The target is PhnC, an extradiol dioxygenase from Pseudomonadota. The site addressed here is built mostly from loops, with some helix and strand residues, and it mixes nonpolar side chains with acidic groups and accessible backbone.

Target sequence: MAKIVGGFMMPHDPLIPATPTAPPAAQREICMHAYAIIVERLRALQVDTVVVIADDHYTLNGPYCIPMAMIGIGDIEGPYEPWLGIPRAQIENNRPLAHHIMQYGLEYGIDWAVSKSLVLDHSATVPIHYAVRPVKGMRAIPVYLNTGIEPFITSWRAHEIGRVIGDAVANWQGDERVAIYGTGGLSHWPGMAEMGAINEGWDRKIMKLVAQGDVESLIALSDEEILRDGGNGGIEIKNWICAMGALGACRGEVIAYEPVAEWVCGCGYMEMKVA

The starting design is a helical minibinder of 71 residues: MKKELKRLLKLLEKFVSKYKDGEYAEALAKYSLQSIIKQFGDKEEVKEFLIKNSDEETKEFIKKFYEENKI

Here is the predicted structure of the unmutated complex.
């Protein structure tokens, strides 16, 4: 039976690969080292598949469809963005497991949008580039939540989708060792007048709640509170909440946190362990 | 929509004019434009507004971005 062996939270900001040397050396080296720590942990945990929780930025279908949850079960490649600084390439999907997660979710109340051929945007490809691809033979399953475009998925629903992903993995007859990535956040205001703002106090509050496994307090945050305190980019903590759902009872620790002005984002990196 | 979009366009013009030859400034401007498009939709109306109301340098930047991103 397949098993979820750990989880990780990390930013997916596109300026990280597009302008990797823009921040002061001290900050950018901490962030790059945090990705390297995650890679080392994947090796130590013998992970062979990562489920990457991401969100669309009008790159997948433009304005034509805004699904609350989408899973890629076929061929995947990326990045979509030619300016990202990551060469576009095919990415290995775990197609049998992805198909199982899709089918299991349909039975247990997750009305997936299903993609059979997908070009991933920066939200998945930044984590894949830094924290998946360095591990030989790794496969990635992309899961997209609507945490970037109103109307947003609810935090409760994001967590429920995570629980169903976790249950699906546990009911898979393969022997995969799976890690879950909650990507994006923390505070940032992309495309807003406040772009460049970072709320370090809020970022550290969120990471403390996540480290404690305090799903109830995280779900209790309203969209209005998140938008006020963490920006429109802060809604992406729902991707982290989804990852916590897949882990079940969990606790975590901060690998690193840097409020990186040049990447316009509060960059938080965490490891999550199944309690 | 049009008041907020005009304000954000002025911010974009700042990024384009201030740092146009730098790798960082170009990336920041692209991210900003991607994020504006995300908020207001990738409709022809938004594209036309941005192009019509921007200075010449920013207008060229916007056209190139739409072409490169096939939107």
């Amino acid at each position: 039976m397949a098993k979820i062996v750990g989880g990780f939270m990390m930013p997916h900001d596109p300026l990280i690969p597009a302008t990797p040397t823009a921040p002061p050396a001290a900050q950018r080296e901490i962030c790059m080292h945090a990705y390297a720590i995650i890679v080392e942990r994947l090796r130590a945990l013998q992970v062979d598949t990562v489920v990457v929780i991401a969100d669309d930025h009008y790159t997948l279908n433009g304005p034509y469809c805004i699904p609350m949850a989408m899973i890629g079960i076929g061929d995947i490649e990326g990045p979509y963005e030619p300016w990202l600084g990551i060469p576009r390439a095919q990415i290995e999907n775990n197609r049998p497991l992805a198909h199982h997660i899709m089918q299991y979710g349909l039975e247990y109340g997750i009305d997936w949008a299903v993609s059979k051929s997908l070009v991933l945007d920066h939200s998945a490809t930044v984590p894949i580039h830094y924290a998946v691809r360095p591990v030989k033979g790794m496969r990635a399953i992309p899961v997209y939540l609507n945490t970037g475009i109103e109307p947003f998925i609810t935090s409760w629903r994001a967590h429920e989708i995570g629980r169903v992903i976790g249950d699906a993995v546990a009911n898979w007859q393969g022997d995969e060792r799976v890690a879950i990535y909650g990507t994006g956040g923390l505070s940032h205001w992309p495309g807003m007048a406040e772009m460049g703002a970072i709320n370090e106090g809020w970022d550290r509050k969120i990471m403390k709640l996540v480290a404690q496994g305090d799903v109830e307090s995280l779900i209790a945050l309203s969209d209005e509170e998140i938008l006020r305190d963490g920006g429109n980019g802060g809604i992406e903590i729902k991707n982290w909440i989804c990852a916590m759902g897949a882990l079940g009872a969990c606790r975590g620790e901060v690998i690193a946190y840097e409020p990186v002005a040049e990447w316009v984002c509060g960059c938080g990196y965490m490891e999550m362990k199944v309690a | 929509m049009k008041k907020e979009l005009k304000r954000l366009l002025k911010l974009l013009e700042k990024f384009v004019s201030k740092y146009k030859d730098g790798e960082y400034a170009e990336a920041l401007a692209k991210y900003s434009l991607q994020s504006i498009i995300k908020q207001f939709g990738d409709k022809e109306e938004v594209k036309e507004f941005l192009i019509k109301n921007s200075d010449e340098e920013t207008k060229e930047f916007i056209k190139k971005f739409y072409e490169e991103n096939k939107i």

The binder's second helix supplies most of the starting interface, with smaller contributions from helices 1 and 4. All structures and outcomes described here are computed predictions, and none has been checked by experiment. Each candidate is made from, and compared with, the best design so far, called the working design.

## Candidate 1: p.Gln39Trp

Binder Gln39, in helix 2, forms a hydrogen bond with the backbone of target Gly191. Replacing it with tryptophan is predicted to be deleterious, and the starting design is retained.

The candidate cannot be placed reliably on the target, so its contacts are unknown. A bulky indole may be a poor substitute for an amide that sits against a loop backbone.

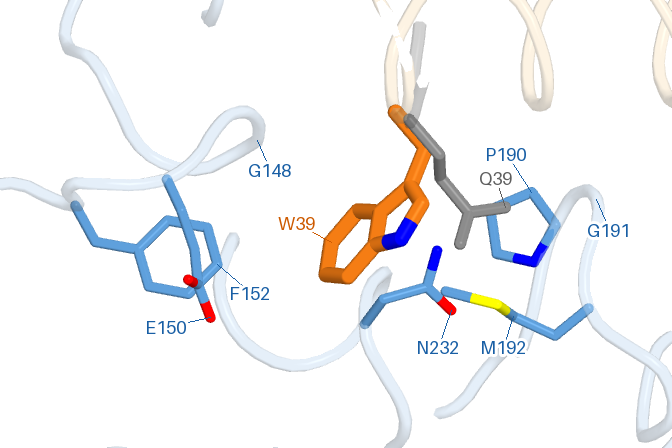
The p.Gln39Trp replacement, with the old side chain in gray, the new one in orange and target residues, including Pro190, Gly191 and Asn232, in blue. Dashes in these pictures mark polar contacts in a single prediction; the text follows the consensus of the predictions, so the two can differ.

## Candidate 2: p.Tyr31Phe and p.Ser35His

Both replacements lie in helix 2. Binder Tyr31 hydrogen-bonds to target Asp13 and nestles among Pro14, Leu15, Pro190, Met195 and Val264, while binder Ser35 rests against target Pro190. The pair ranks far worse and is dropped.

No dependable binding geometry emerges. Phenylalanine lacks the hydroxyl needed to bond with Asp13, and histidine may crowd Pro190, but the two effects cannot be separated.

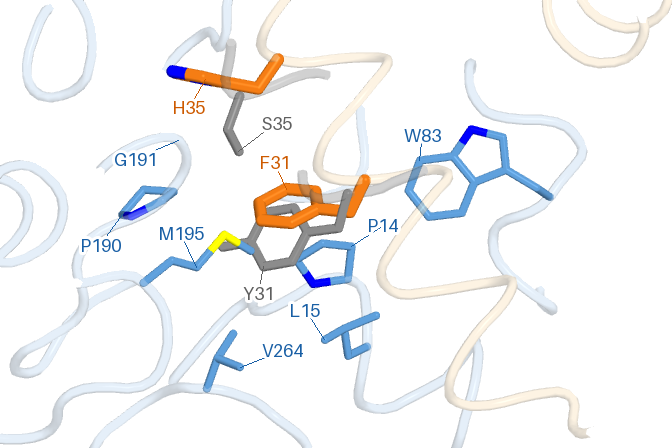
Replacements p.Tyr31Phe and p.Ser35His beside target Pro14, Leu15, Pro190, Met195 and Val264.

## Candidate 3: p.Glu4Gln and p.Tyr24Phe

Binder Glu4, in helix 1, has no persistent contact with the target. Tyr24, in helix 2, lies against target Thr19, Ala22 and Glu262 and hydrogen-bonds to the Glu262 backbone. With both replaced, the candidate underperforms in silico and is set aside.

Its position on the target is uncertain. Loss of the tyrosine hydroxyl is the more obvious suspect, although removal of the charge at position 4 could also contribute.

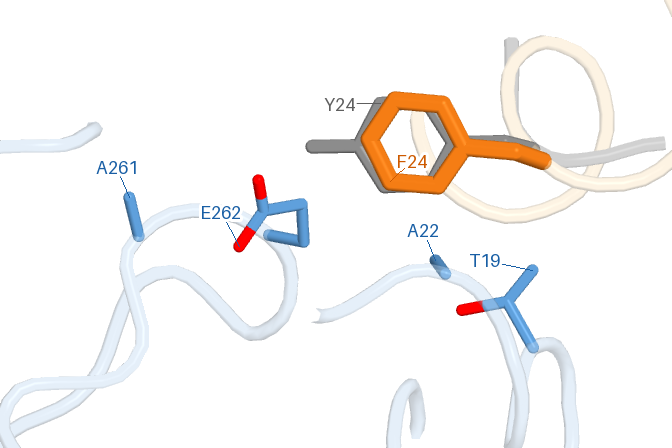
The p.Tyr24Phe replacement near target Thr19, Ala22, Ala261 and Glu262.

## Candidate 4: p.Leu8Phe and p.Gln34Asn

In helix 1, binder Leu8 touches target Gly191 and Met192. In helix 2, Gln34 hydrogen-bonds to target Glu81. Enlarging the first and shortening the second is expected to give a much weaker binder, so neither replacement is kept.

The modelled complex is too uncertain to interpret. A rigid ring might fit poorly against the loop, the shorter amide might fail to reach Glu81, or both.

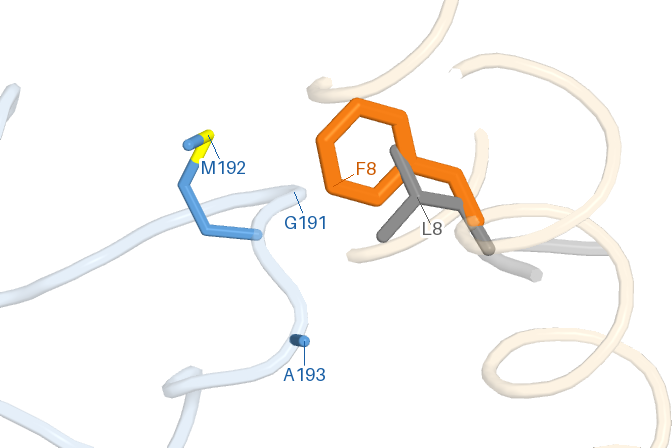
The p.Leu8Phe replacement with target Gly191, Met192 and Ala193.

## Candidate 5: p.Ser32His and p.Gln39Asn

These positions lie two turns apart on helix 2, where Ser32 contacts target Met195 and Gln39 bonds to the backbone of target Gly191. The candidate outperforms the starting design in silico by a wide margin and becomes the working design.

His32 keeps the Met195 contact and also reaches Gly191. Asn39 hydrogen-bonds to target Asn232 and to the backbone of Pro190 and Gly191. Elsewhere, binder Leu8 gains contact with target Ala193, and binder Lys38 loses its packing against target Gly148 while keeping a hydrogen bond to that backbone. The shorter amide seems well matched to the loop's polar groups, and the imidazole probably covers surface that serine leaves open. Neither replacement can be credited alone.

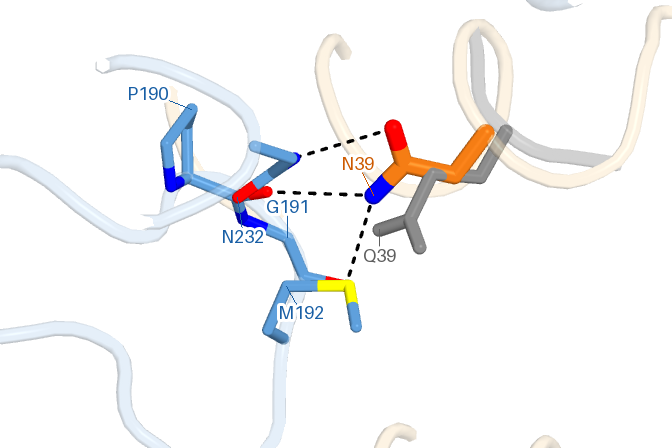
The p.Gln39Asn replacement among target Pro190, Gly191, Met192 and Asn232.

## Candidate 6: p.Ala27Trp and p.His32Val

Binder Ala27, in helix 2, only grazes target Leu15, Ala18, Thr19 and Trp83, whereas His32 lies against target Gly191 and Met195. Together the replacements are predicted to be strongly deleterious, and the working design stands.

No trustworthy placement is available. Tryptophan may need more room than position 27 offers, and valine, which is shorter than histidine and not especially suited to helices, may give up contact with the loop.

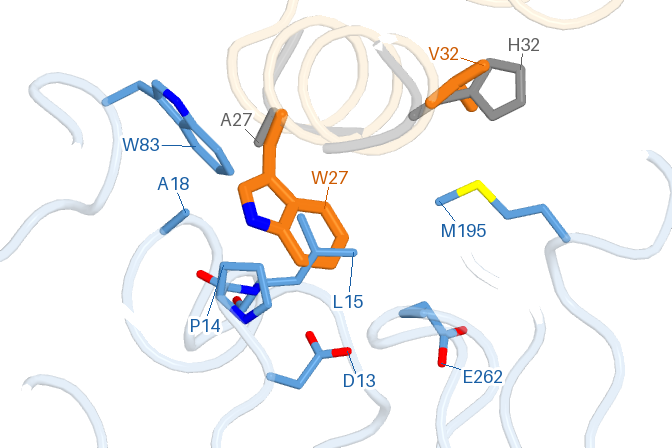
The p.Ala27Trp and p.His32Val variant laid onto the earlier design's pose, near target Leu15, Ala18, Trp83 and Met195.

## Candidate 7: p.Leu28Trp and p.Lys38Val

On helix 2, Leu28 brushes target Leu15, Met195 and Val264. Binder Lys38 lies along target His57, Tyr58 and Ile149 and bonds to the Gly148 backbone. This combination ranks worse and is not carried forward.

Trp28 settles against Leu15, Glu262 and Val264, while binder Tyr24 exchanges its packing and hydrogen bond at Glu262 for interactions with target Thr21. Val38 reaches only His57, and binder Leu8 loses target Ala193. Displacement of Tyr24 and the short reach of valine are both plausible costs.

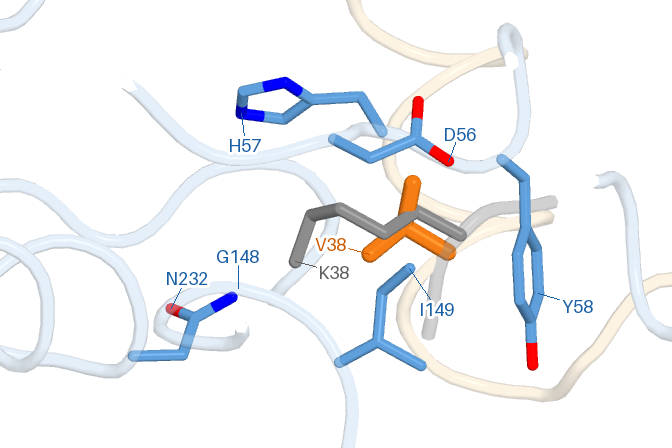
The p.Lys38Val replacement beside target His57, Tyr58, Gly148 and Ile149.

## Candidate 8: p.Lys38Phe and p.Lys52Glu

Binder Lys38, the partner of target His57, Tyr58, Gly148 and Ile149, now becomes aromatic. Lys52, in helix 3 and without lasting target contact, reverses its charge. The net effect is predicted to be neutral, and both lysines stay.

Phe38 spreads across target Asp56, His57, Tyr58, Gly148 and Ile149, and Glu52 remains unengaged. The added packing may offset the loss of the Gly148 hydrogen bond and of the contact between binder Phe65 and target Trp83.

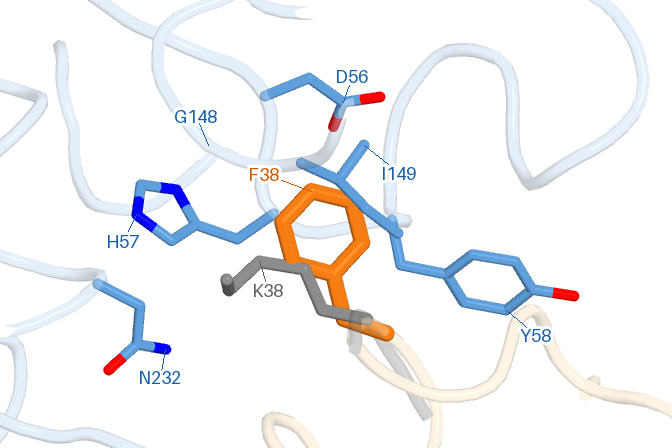
The p.Lys38Phe replacement with target Asp56, His57, Tyr58, Gly148 and Ile149.

## Candidate 9: p.Arg7Lys

Binder Arg7, in helix 1, makes only marginal contact with target Ala193. The lysine variant ranks about level with the working design and is not adopted.

Lys7 has no regular partner on the target. Exchanging one positive side chain for another probably matters little when the original is so lightly engaged.

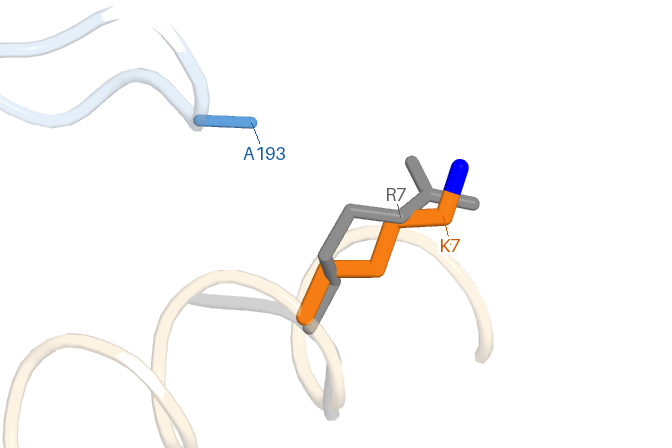
The p.Arg7Lys replacement near target Ala193.

## Candidate 10: p.Leu11Lys

One turn along helix 1, Leu11 skims target Met192, Ala193 and Met195. Lysine here is expected to make neither a stronger nor a weaker binder, so leucine remains.

Lys11 hydrogen-bonds to the backbone of Ala193 and Met195 and leans on Met195. The cost of ordering a flexible side chain and removing water from its charge may cancel the gain. New hydrogen bonds do not guarantee a better design.

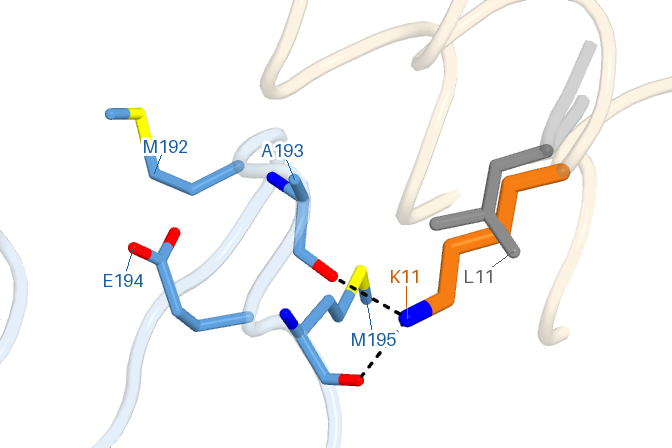
The p.Leu11Lys replacement alongside target Met192, Ala193, Glu194 and Met195.

## Candidate 11: p.Leu8Tyr and p.Asn69Asp

Binder Leu8 contacts target Gly191, Met192 and Ala193, and the backbone of Asn69, in helix 4, hydrogen-bonds to target Tyr80. The double replacement underperforms severely in silico and is discarded.

Its binding geometry is unresolved. As in candidate 4, an aromatic ring at position 8 may crowd the loop. Both candidates carry a second replacement, however, and here the added negative charge could also matter.

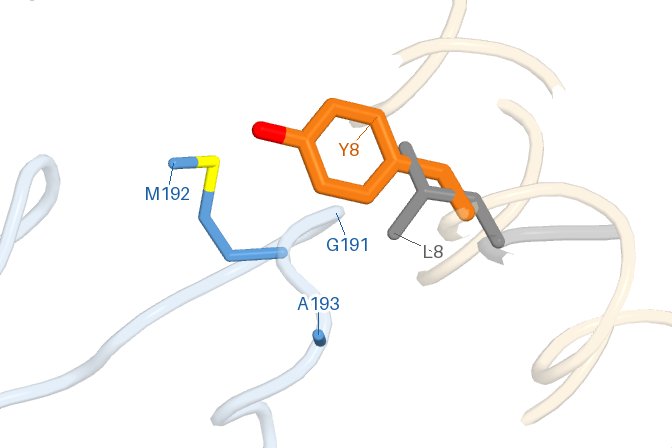
The p.Leu8Tyr replacement next to target Gly191, Met192 and Ala193.

## Candidate 12: p.Ser35Ala

This replacement removes the hydroxyl from binder Ser35, which sits against target Pro190. The result is expected to be a weaker binder, and serine is kept.

Ala35 still touches Pro190, so the contacts do not explain the decline. Because the replacement is made alone, it does suggest that the hydroxyl contributes something beyond small size.

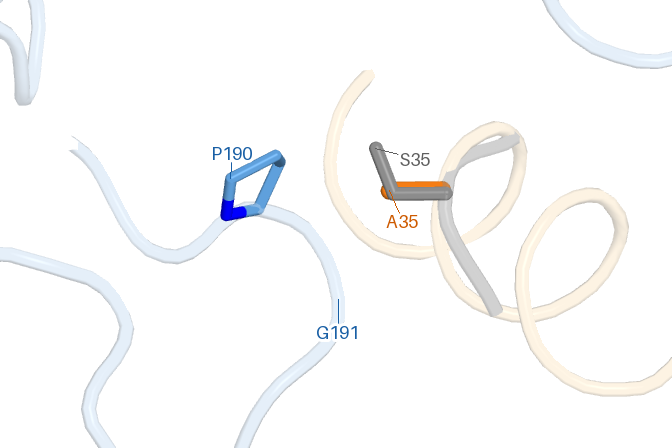
The p.Ser35Ala replacement with target Pro190 and Gly191.

## Candidate 13: p.Leu28Glu and p.Phe65Tyr

Binder Leu28 lightly contacts target Leu15, Met195 and Val264, and Phe65, in helix 4, rests on target Trp83. Changing both is predicted to be deleterious, which leaves the working design as it is.

Tyr65 stays on Trp83, but Glu28 retains only a glancing contact with Leu15. As in candidate 7, binder Tyr24 loses its hold on target Glu262, and binder Leu8 loses target Ala193. A carboxylate may be ill suited to this nonpolar patch, though an effect of Tyr65 cannot be excluded.

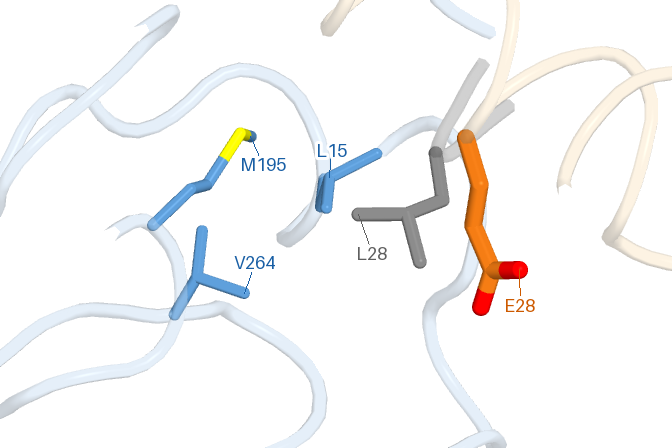
The p.Leu28Glu replacement near target Leu15, Met195 and Val264.

## Candidate 14: p.Lys30Ser

Binder Lys30, in helix 2, lies against target Trp83. Shortening it to serine is predicted to be neutral, and the replacement is not taken up.

Ser30 also contacts Trp83, which suggests that neither the length nor the charge of lysine is essential here.

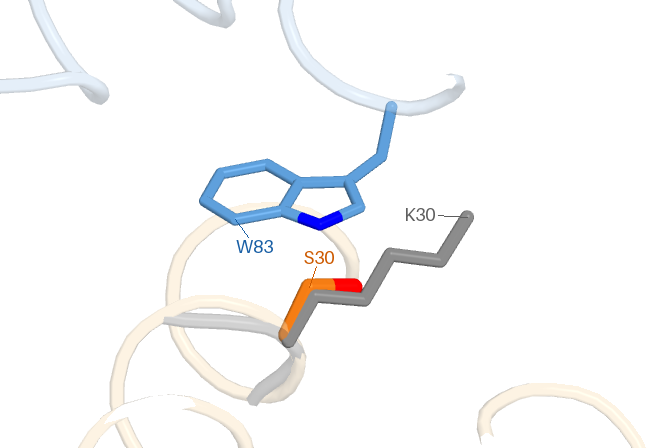
The p.Lys30Ser replacement beside target Trp83.

## Candidate 15: p.Leu8Ala

This replacement trims binder Leu8, which meets target Gly191, Met192 and Ala193, to a methyl side chain. The candidate ranks better and becomes the working design.

Ala8 only grazes Gly191 and Ala193, but other binder residues gain. Arg7 forms a salt bridge with target Glu194, Leu11 settles onto Ala193, and His32 reaches Met192. A smaller side chain probably lets helix 1 sit more closely against the loop, an interpretation consistent with the poor ranking of both candidates that have a ring at this position.

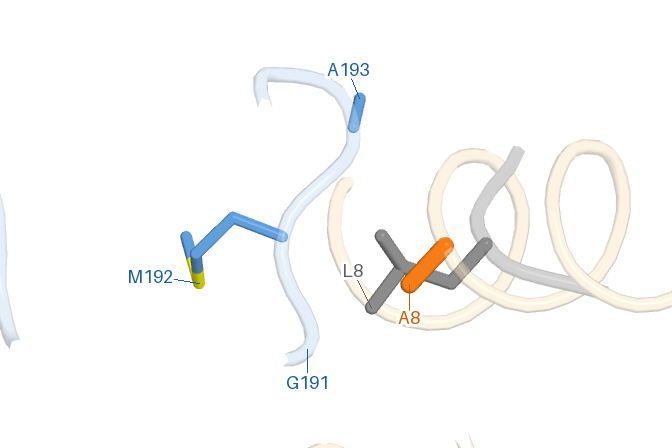
The p.Leu8Ala replacement alongside target Gly191, Met192 and Ala193.

## The resulting design and the target's preferences

The best design overall is candidate 15, which carries p.Leu8Ala, p.Ser32His and p.Gln39Asn. It ranks far better than the starting design, and its interface is predicted with confidence.

Final sequence: MKKELKRALKLLEKFVSKYKDGEYAEALAKYHLQSIIKNFGDKEEVKEFLIKNSDEETKEFIKKFYEENKI

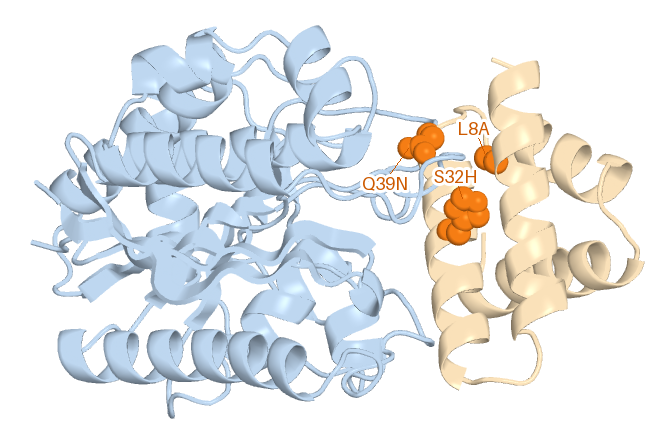
The whole final complex, with the target in pale blue, the binder in pale orange and the side chains that differ from the start as orange spheres.

The predictions favor a binder whose second helix fits closely against the target loop from Pro190 to Met195. His32 and Asn39 are favored as a pair, with a ring that covers the loop and a short amide that bonds to its backbone and to target Asn232. Between them, position 35 does better with serine than with alanine. On helix 1, a small residue at position 8 appears to let Arg7 and Leu11 engage the same loop.

Around this center, the favored design keeps tyrosines at binder positions 31 and 24, which combine packing with hydrogen bonds to target Asp13 and the Glu262 backbone, respectively. It also keeps Gln34 within reach of target Glu81. Support for these three comes only from paired replacements. Binder position 38 seems to need enough length or surface to span target His57 and Ile149, as lysine and phenylalanine both provide. Binder Phe65 and Asn69 add contacts with target Trp83 and Tyr80, while position 30 tolerates serine and position 11 tolerates lysine.

The predictions disfavor tryptophan at binder position 39. Less certainly, because the replacements come in pairs, they also disfavor rings at positions 8, 27 and 35, bulk or negative charge at 28, and valine at 32 or 38. Overall, they favor a close fit and well-placed polar groups over simply enlarging side chains.